Interviewer: The target is a gamma-glutamylcyclotransferase family protein from Photobacterium: MKVFVYGTLREGEANAGFLKGAVKLGKERLAEGYMLYSLGTYPGAITSPDGGPLWGEVYQINACILQALDWLEEYPVEYDRVEISTSYGKAWIYLYNPSVSNLPVIESGDWCQRID

The starting minibinder is: DKLARRQAARRLRAEMMLELLRILEAEMKGMSEEEAQRKMASLRAEGNEEYRALLEKYGDEEDEERREYIFGA

Modelled complex:
């Protein structure tokens, strides 16, 4: 199974250690349909018909890593997950459930290009 | 400040789970995938209980709402 990660799980980010046992397949840009928001030290993405790109990385994972990610993301309460198509095949993506109405937008769609 | 508390709670959970993963990695050498999944589920449940206890000990009314949100009450 695979996961597309766009926030603190990305290489070099605070929670990258969760993917230590996983194989990074590569970078991926989802072309459109996403809005990325900042929660301060971590982000949340939602789907939106008018949304822009979302930058991330795809990893090959196992069920143990998926359980750890589900715990980190407080699945299904804080984040839910759906399967999407990527250049590396189908992958899970974690999408933020709570309201984003008062959260700053990361307009680039790239957590690694954020201005803190 | 609700956002700062949510950030702190997430950081605590991440640190707890990363430590459990280190322990699991050391113990899982030679385990089947099914055995590893059962062990991970057991460690996850222990981590949730430890985190809940911290919120009860140091939390206020807003942390009680967050606890219900995080653990599904």
């Amino acid at each position: 199974m695979k996961v597309f990660v766009y926030g603190t799980l990305r290489e070099g980010e605070a929670n990258a250690g969760f993917l230590k046992g996983a194989v990074k397949l590569g970078k991926e840009r989802l072309a459109e349909g996403y809005m990325l928001y900042s929660l301060g030290t971590y982000p949340g993405a939602i789907t939106s018909p008018d949304g822009g790109p979302l930058w991330g990385e795809v990893y090959q994972i196992n069920a143990c890593i998926l359980q750890a990610l589900d715990w980190l993301e407080e699945y299904p309460v804080e984040y839910d997950r759906v399967e999407i198509s990527t250049s590396y095949g189908k992958a899970w993506i974690y999408l933020y459930n709570p309201s984003v109405s008062n959260l700053p937008v990361i307009e680039s769609g790239d957590w690694c290009q954020r201005i803190d | 400040d609700k956002l700062a508390r949510r950030q702190a709670a997430r950081r605590l959970r991440a640190e707890m789970m990363l430590e459990l993963l280190r322990i699991l990695e050391a113990e899982m050498k030679g385990m089947s995938e099914e055995e590893a999944q059962r062990k991970m589920a057991s460690l996850r449940a222990e981590g949730n209980e430890e985190y809940r206890a911290l919120l009860e000990k140091y939390g206020d009314e807003e942390d009680e709402e967050r606890r219900e949100y995080i653990f599904g009450a």

Where do they meet?

Designer: Binder helix 1 lies across the target's hydrophobic Phe18, Ala68, Trp71 and Leu72 and reaches its acidic Glu73 and Glu74. Helix 2 also meets target Trp71, while helix 3 rests against the target loop carrying Glu74 and Val77. All structures and outcomes here are computed, with no experimental backing.

Interviewer: Are the binder mutations Arg6→Ile and Gln37→Ser bad news for binding?

Designer: Neither good nor bad, by prediction, so the parent sequence stays. Position 6 only grazes the target either way, and serine keeps glutamine's contact with target Ala63. Elsewhere, some contacts form and others disappear.

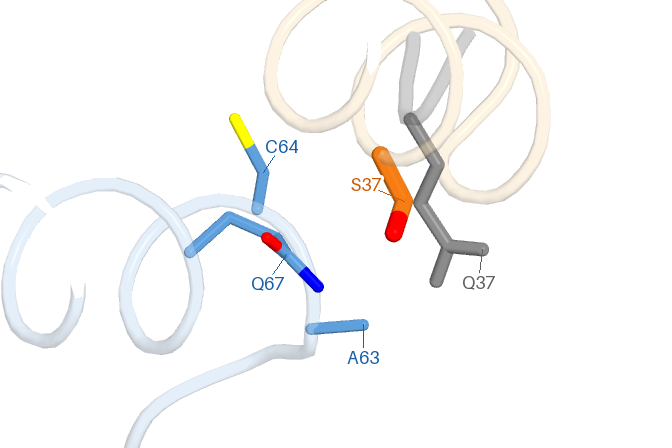
Gln37→Ser, with the old side chain gray, the new one orange, and target Ala63, Cys64 and Gln67 blue. Dashes in these pictures mark polar contacts in a single prediction; the discussion ignores those that don't recur across predictions.

Interviewer: How would Arg67→Phe change engagement with the target?

Designer: Predicted engagement is about the same, and the mutation is left out. This helix 3 arginine has no stable target contact, and the phenylalanine cannot be placed reliably.

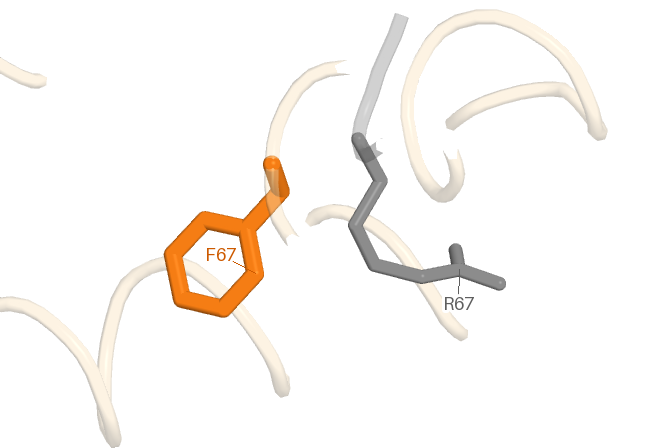
Arg67→Phe laid onto the parent's pose, with no target residue close enough to draw.

Interviewer: What does Tyr69→Val do to the bound state?

Designer: The modelled bound state is about as stable, so Tyr69 stays. Valine loses the ring's packing against target Val77, suggesting that this contact contributes little.

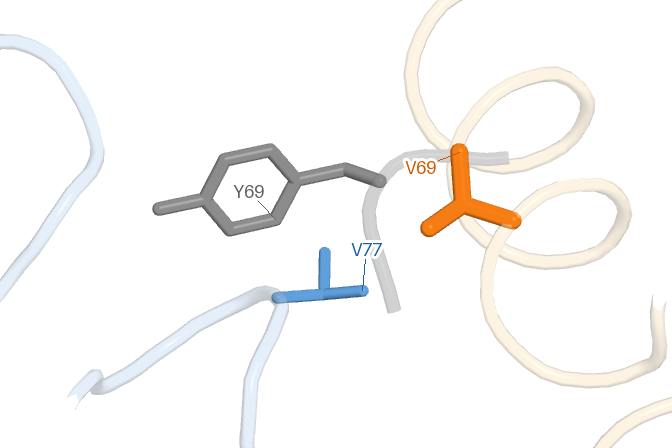
Tyr69→Val near target Val77, with the old binder laid onto the new pose.

Interviewer: Is Arg10→Val with Tyr69→Phe bad news?

Designer: Yes, predicted binding weakens, and both are dropped. Binder Arg10 forms a salt bridge with target Glu73, lies against target Tyr42 and Leu72, and hydrogen-bonds to the latter's backbone. Valine's side chain cannot make those polar bonds, a plausible cause, but the variant's pose is uncertain and neither mutation is isolated.

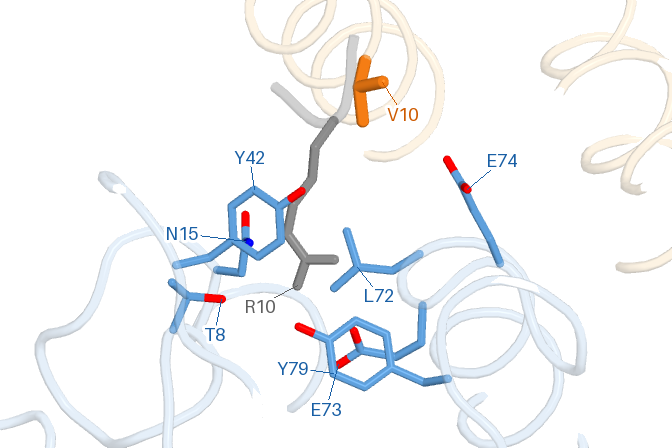
Arg10→Val laid onto the parent's pose, near target Tyr42, Leu72 and Glu73.

Interviewer: How would Met28→Arg with Phe71→Tyr change engagement?

Designer: They strengthen predicted engagement, and both enter the parent sequence. The contacts don't explain why: position 28 only brushes target Cys64 before and after, and neither ring at binder position 71 holds a steady contact.

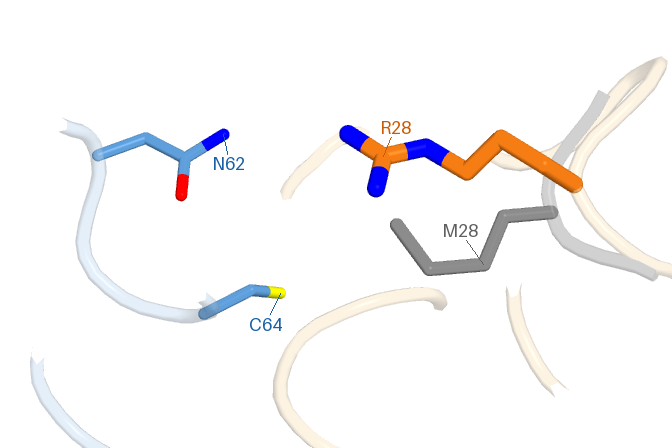
Met28→Arg near target Asn62 and Cys64.

Interviewer: How would you characterise the impact of Met40→Lys with Tyr51→Met?

Designer: The modelled bound state is destabilised, so neither is kept. In helix 2, Met40 lies against target Cys64, Gln67 and Ala68, and Tyr51 against target Trp71. The pose shifts: lysine meets that tryptophan instead, position 51 disengages, and binder Leu21 leaves target Phe18. Either mutation could be responsible.

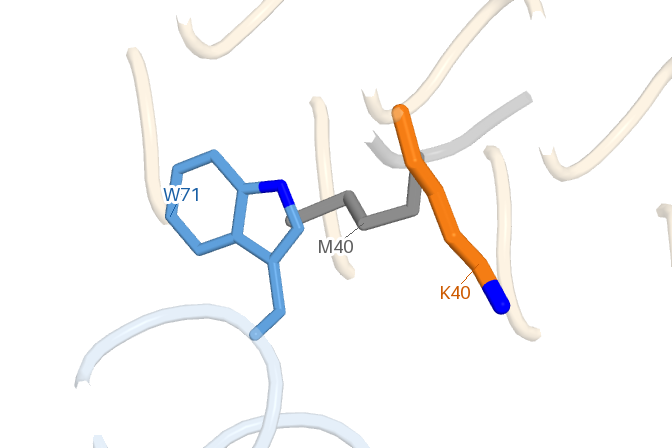
Met40→Lys near target Trp71, with the old binder laid onto the new pose.

Interviewer: Is Arg44→Ser bad news for binding?

Designer: Yes, predicted binding is weaker, so Arg44 stays. Its long side chain rests on target Trp71, which serine scarcely reaches, and binder Met16 loses that ring too. Reduced cover of the tryptophan may be the cost.

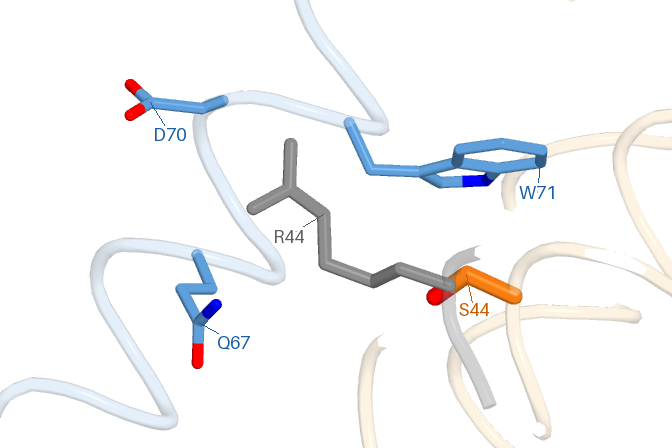
Arg44→Ser near target Gln67, Asp70 and Trp71.

Interviewer: How would Arg67→Phe change engagement in the present parent sequence?

Designer: It strengthens predicted engagement and is carried forward. Position 67 still has no stable target contact, but binder Tyr71 now packs against target Trp71 and hydrogen-bonds to its backbone. The effect seems indirect and may depend on that tyrosine, which the earlier parent lacks.

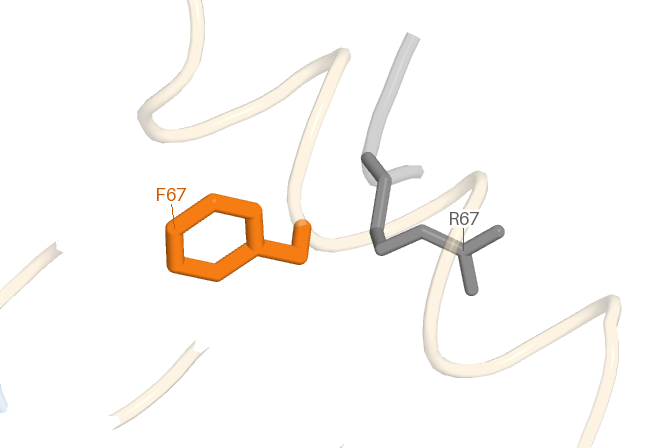
Arg67→Phe, with no target residue close enough to draw.

Interviewer: What is the impact of Gly47→Leu on the bound state?

Designer: It is greatly stabilised in the prediction, and Leu47 joins the parent sequence. Glycine hardly reaches target Trp71, whereas leucine packs against it, probably burying more of the ring. Leucine also generally favors a helix more than glycine does. The gain comes although binder Met16 and Gln37 lose their packing.

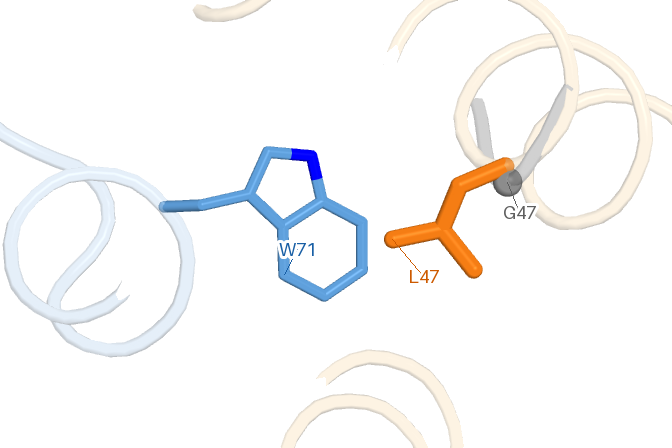
Gly47→Leu beside target Trp71.

Interviewer: Are Asn48→Ser and Glu49→Ala bad news?

Designer: Yes, computed binding weakens, and both are discarded. Serine loses asparagine's hydrogen bond to target Trp71, and binder Arg44 loses one to target Gln67. Position 49 has no steady contact either way, so I suspect position 48, though the pair cannot establish that.

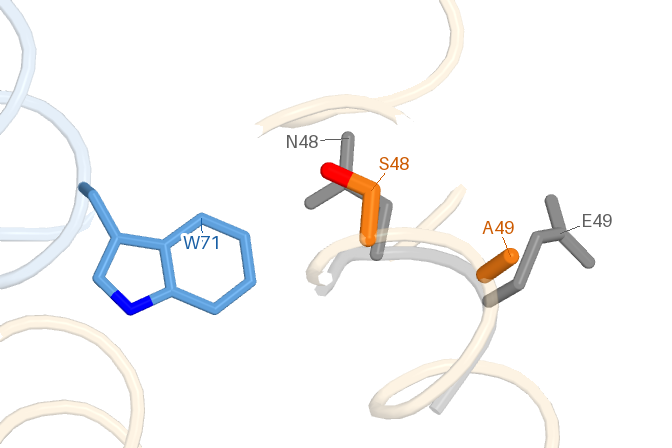
Asn48→Ser and Glu49→Ala, with target Trp71.

Interviewer: How would Met17→Phe change engagement?

Designer: It sharply weakens predicted engagement, so Met17 stays. This helix 1 methionine fits among target Phe18, Ala68 and Trp71. Phenylalanine loses the alanine contact, and binder Leu21 and Leu24 lose their packing as well. The rigid ring may prop the helix away.

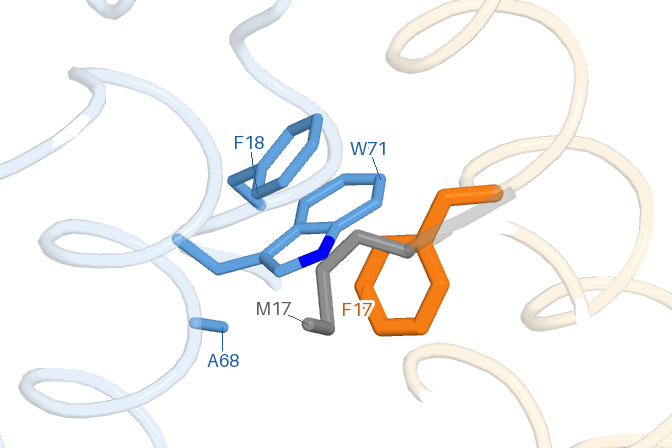
Met17→Phe among target Phe18, Ala68 and Trp71.

Interviewer: How do Leu21→Phe and Gln37→Glu affect the bound state?

Designer: The modelled complex is strongly destabilised, and neither is kept. Phenylalanine retains leucine's contacts with target Phe18 and Ala68 and adds target Ile65, while glutamate settles against target Ala63. Those added contacts don't explain the loss.

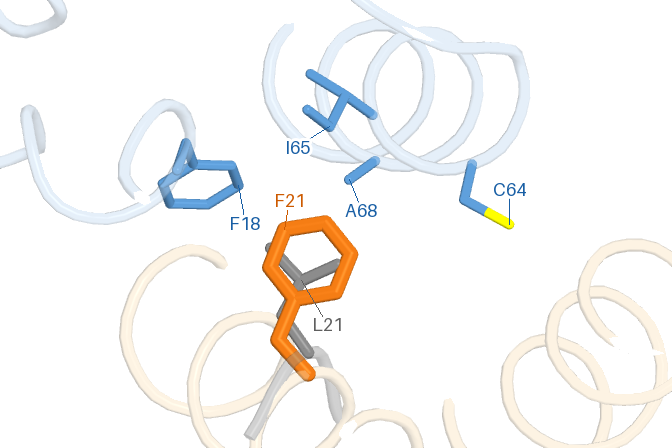
Leu21→Phe in the double variant, near target Phe18, Cys64, Ile65 and Ala68.

Interviewer: Is Leu21→Phe alone bad news?

Designer: Yes, predicted binding is far weaker, so Leu21 stays. The ring adds target Cys64 and Ile65 to leucine's partners, yet suffices for a large loss. I infer that its shape suits this patch poorly, however much it touches.

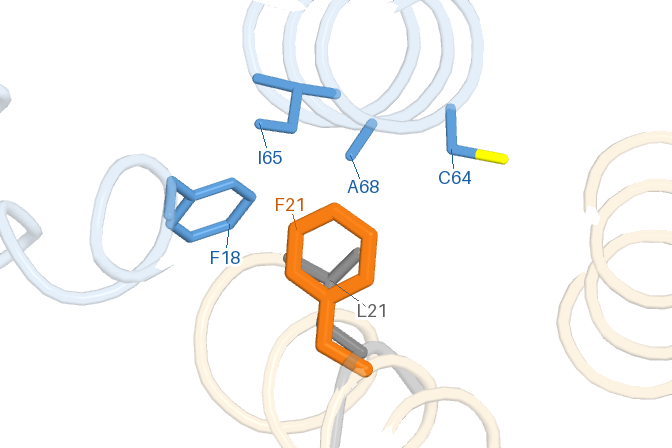
Leu21→Phe near target Phe18, Cys64, Ile65 and Ala68.

Interviewer: And how would Gln37→Glu alone change engagement?

Designer: Predicted engagement is essentially unchanged, and Gln37 stays. Glutamate packs against target Ala63, which glutamine only skims here, to no evident benefit. That also points to Leu21→Phe as the cause of the pair's loss.

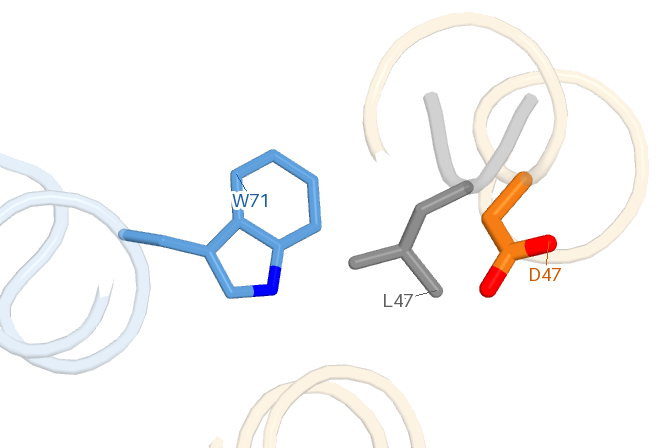
Gln37→Glu near target Ala63 and Cys64.

Interviewer: What does Leu47→Asp do to the bound state?

Designer: It is predicted to destabilise it severely, so leucine remains. The variant has no reliable pose, but a short, charged side chain is presumably a poor substitute for hydrophobic packing against target Trp71.

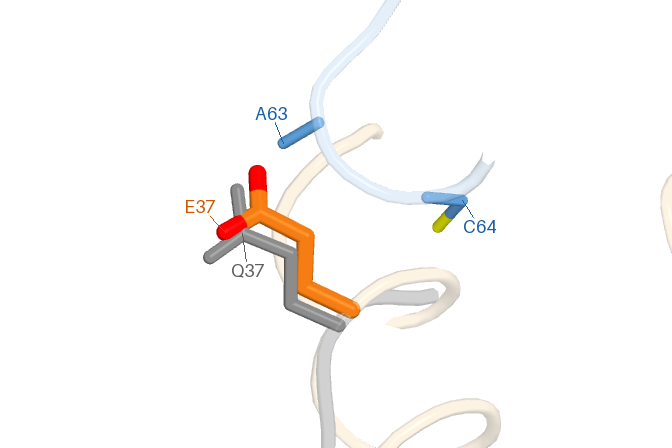
Leu47→Asp near target Trp71.

Interviewer: Is Ile70→Lys bad news for binding?

Designer: Yes, predicted binding falls steeply, and Ile70 stays. Isoleucine rests against target Glu74 and Val77. Lysine keeps the former and hydrogen-bonds to the backbone of target Tyr75, but loses the valine. Binder Arg6 and Arg66 also lose salt bridges to target Glu78, and binder Asn48 its bond to target Trp71. New hydrogen bonds elsewhere apparently don't compensate.

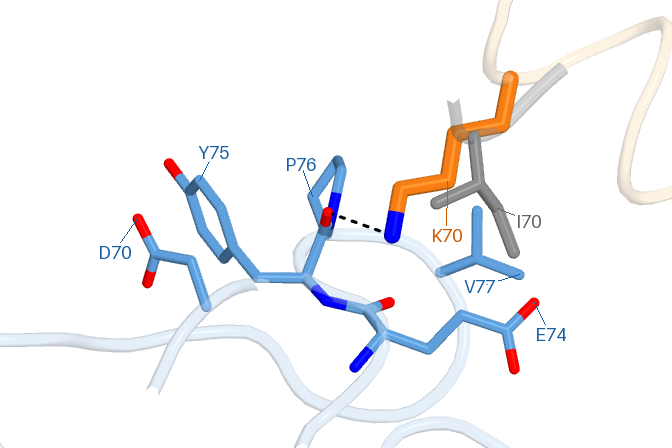
Ile70→Lys near target Glu74, Tyr75 and Val77.

Interviewer: Which design is best overall?

Designer: The one carrying Met28→Arg, Gly47→Leu, Arg67→Phe and Phe71→Tyr, with a confidently modelled interface and far better predicted binding than the start: DKLARRQAARRLRAEMMLELLRILEAERKGMSEEEAQRKMASLRAELNEEYRALLEKYGDEEDEERFEYIYGA

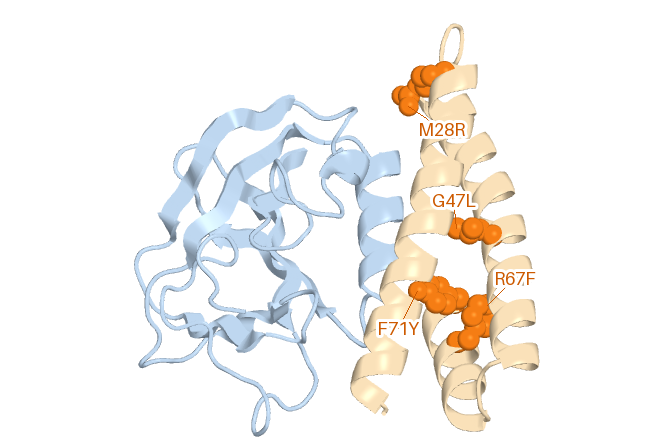
The final complex, with the target pale blue, the binder pale orange and the mutated side chains as orange spheres.

Interviewer: What does this target want from a binder?

Designer: The predictions favor surrounding target Trp71 with a hydrophobic leucine at binder position 47, a long arginine at 44 and, less certainly, a hydrogen-bonding asparagine at 48 and tyrosines at 51 and 71. Binder Phe67 seems to help indirectly in that setting.

Against target Phe18 and Ala68, they favor nonaromatic hydrophobic side chains, the binder's Met17 and Leu21. The target's Glu73, Glu74 and Glu78 pair with binder arginines 6, 10, 13 and 66, although none is varied alone, and binder Ile70 supplies packing beside them. Binder positions 37 and 69 appear more tolerant.

The predictions argue against phenylalanine at 17 or 21, aspartate at 47, lysine at 70 and shortening 44 to serine, even where such a mutation adds contacts.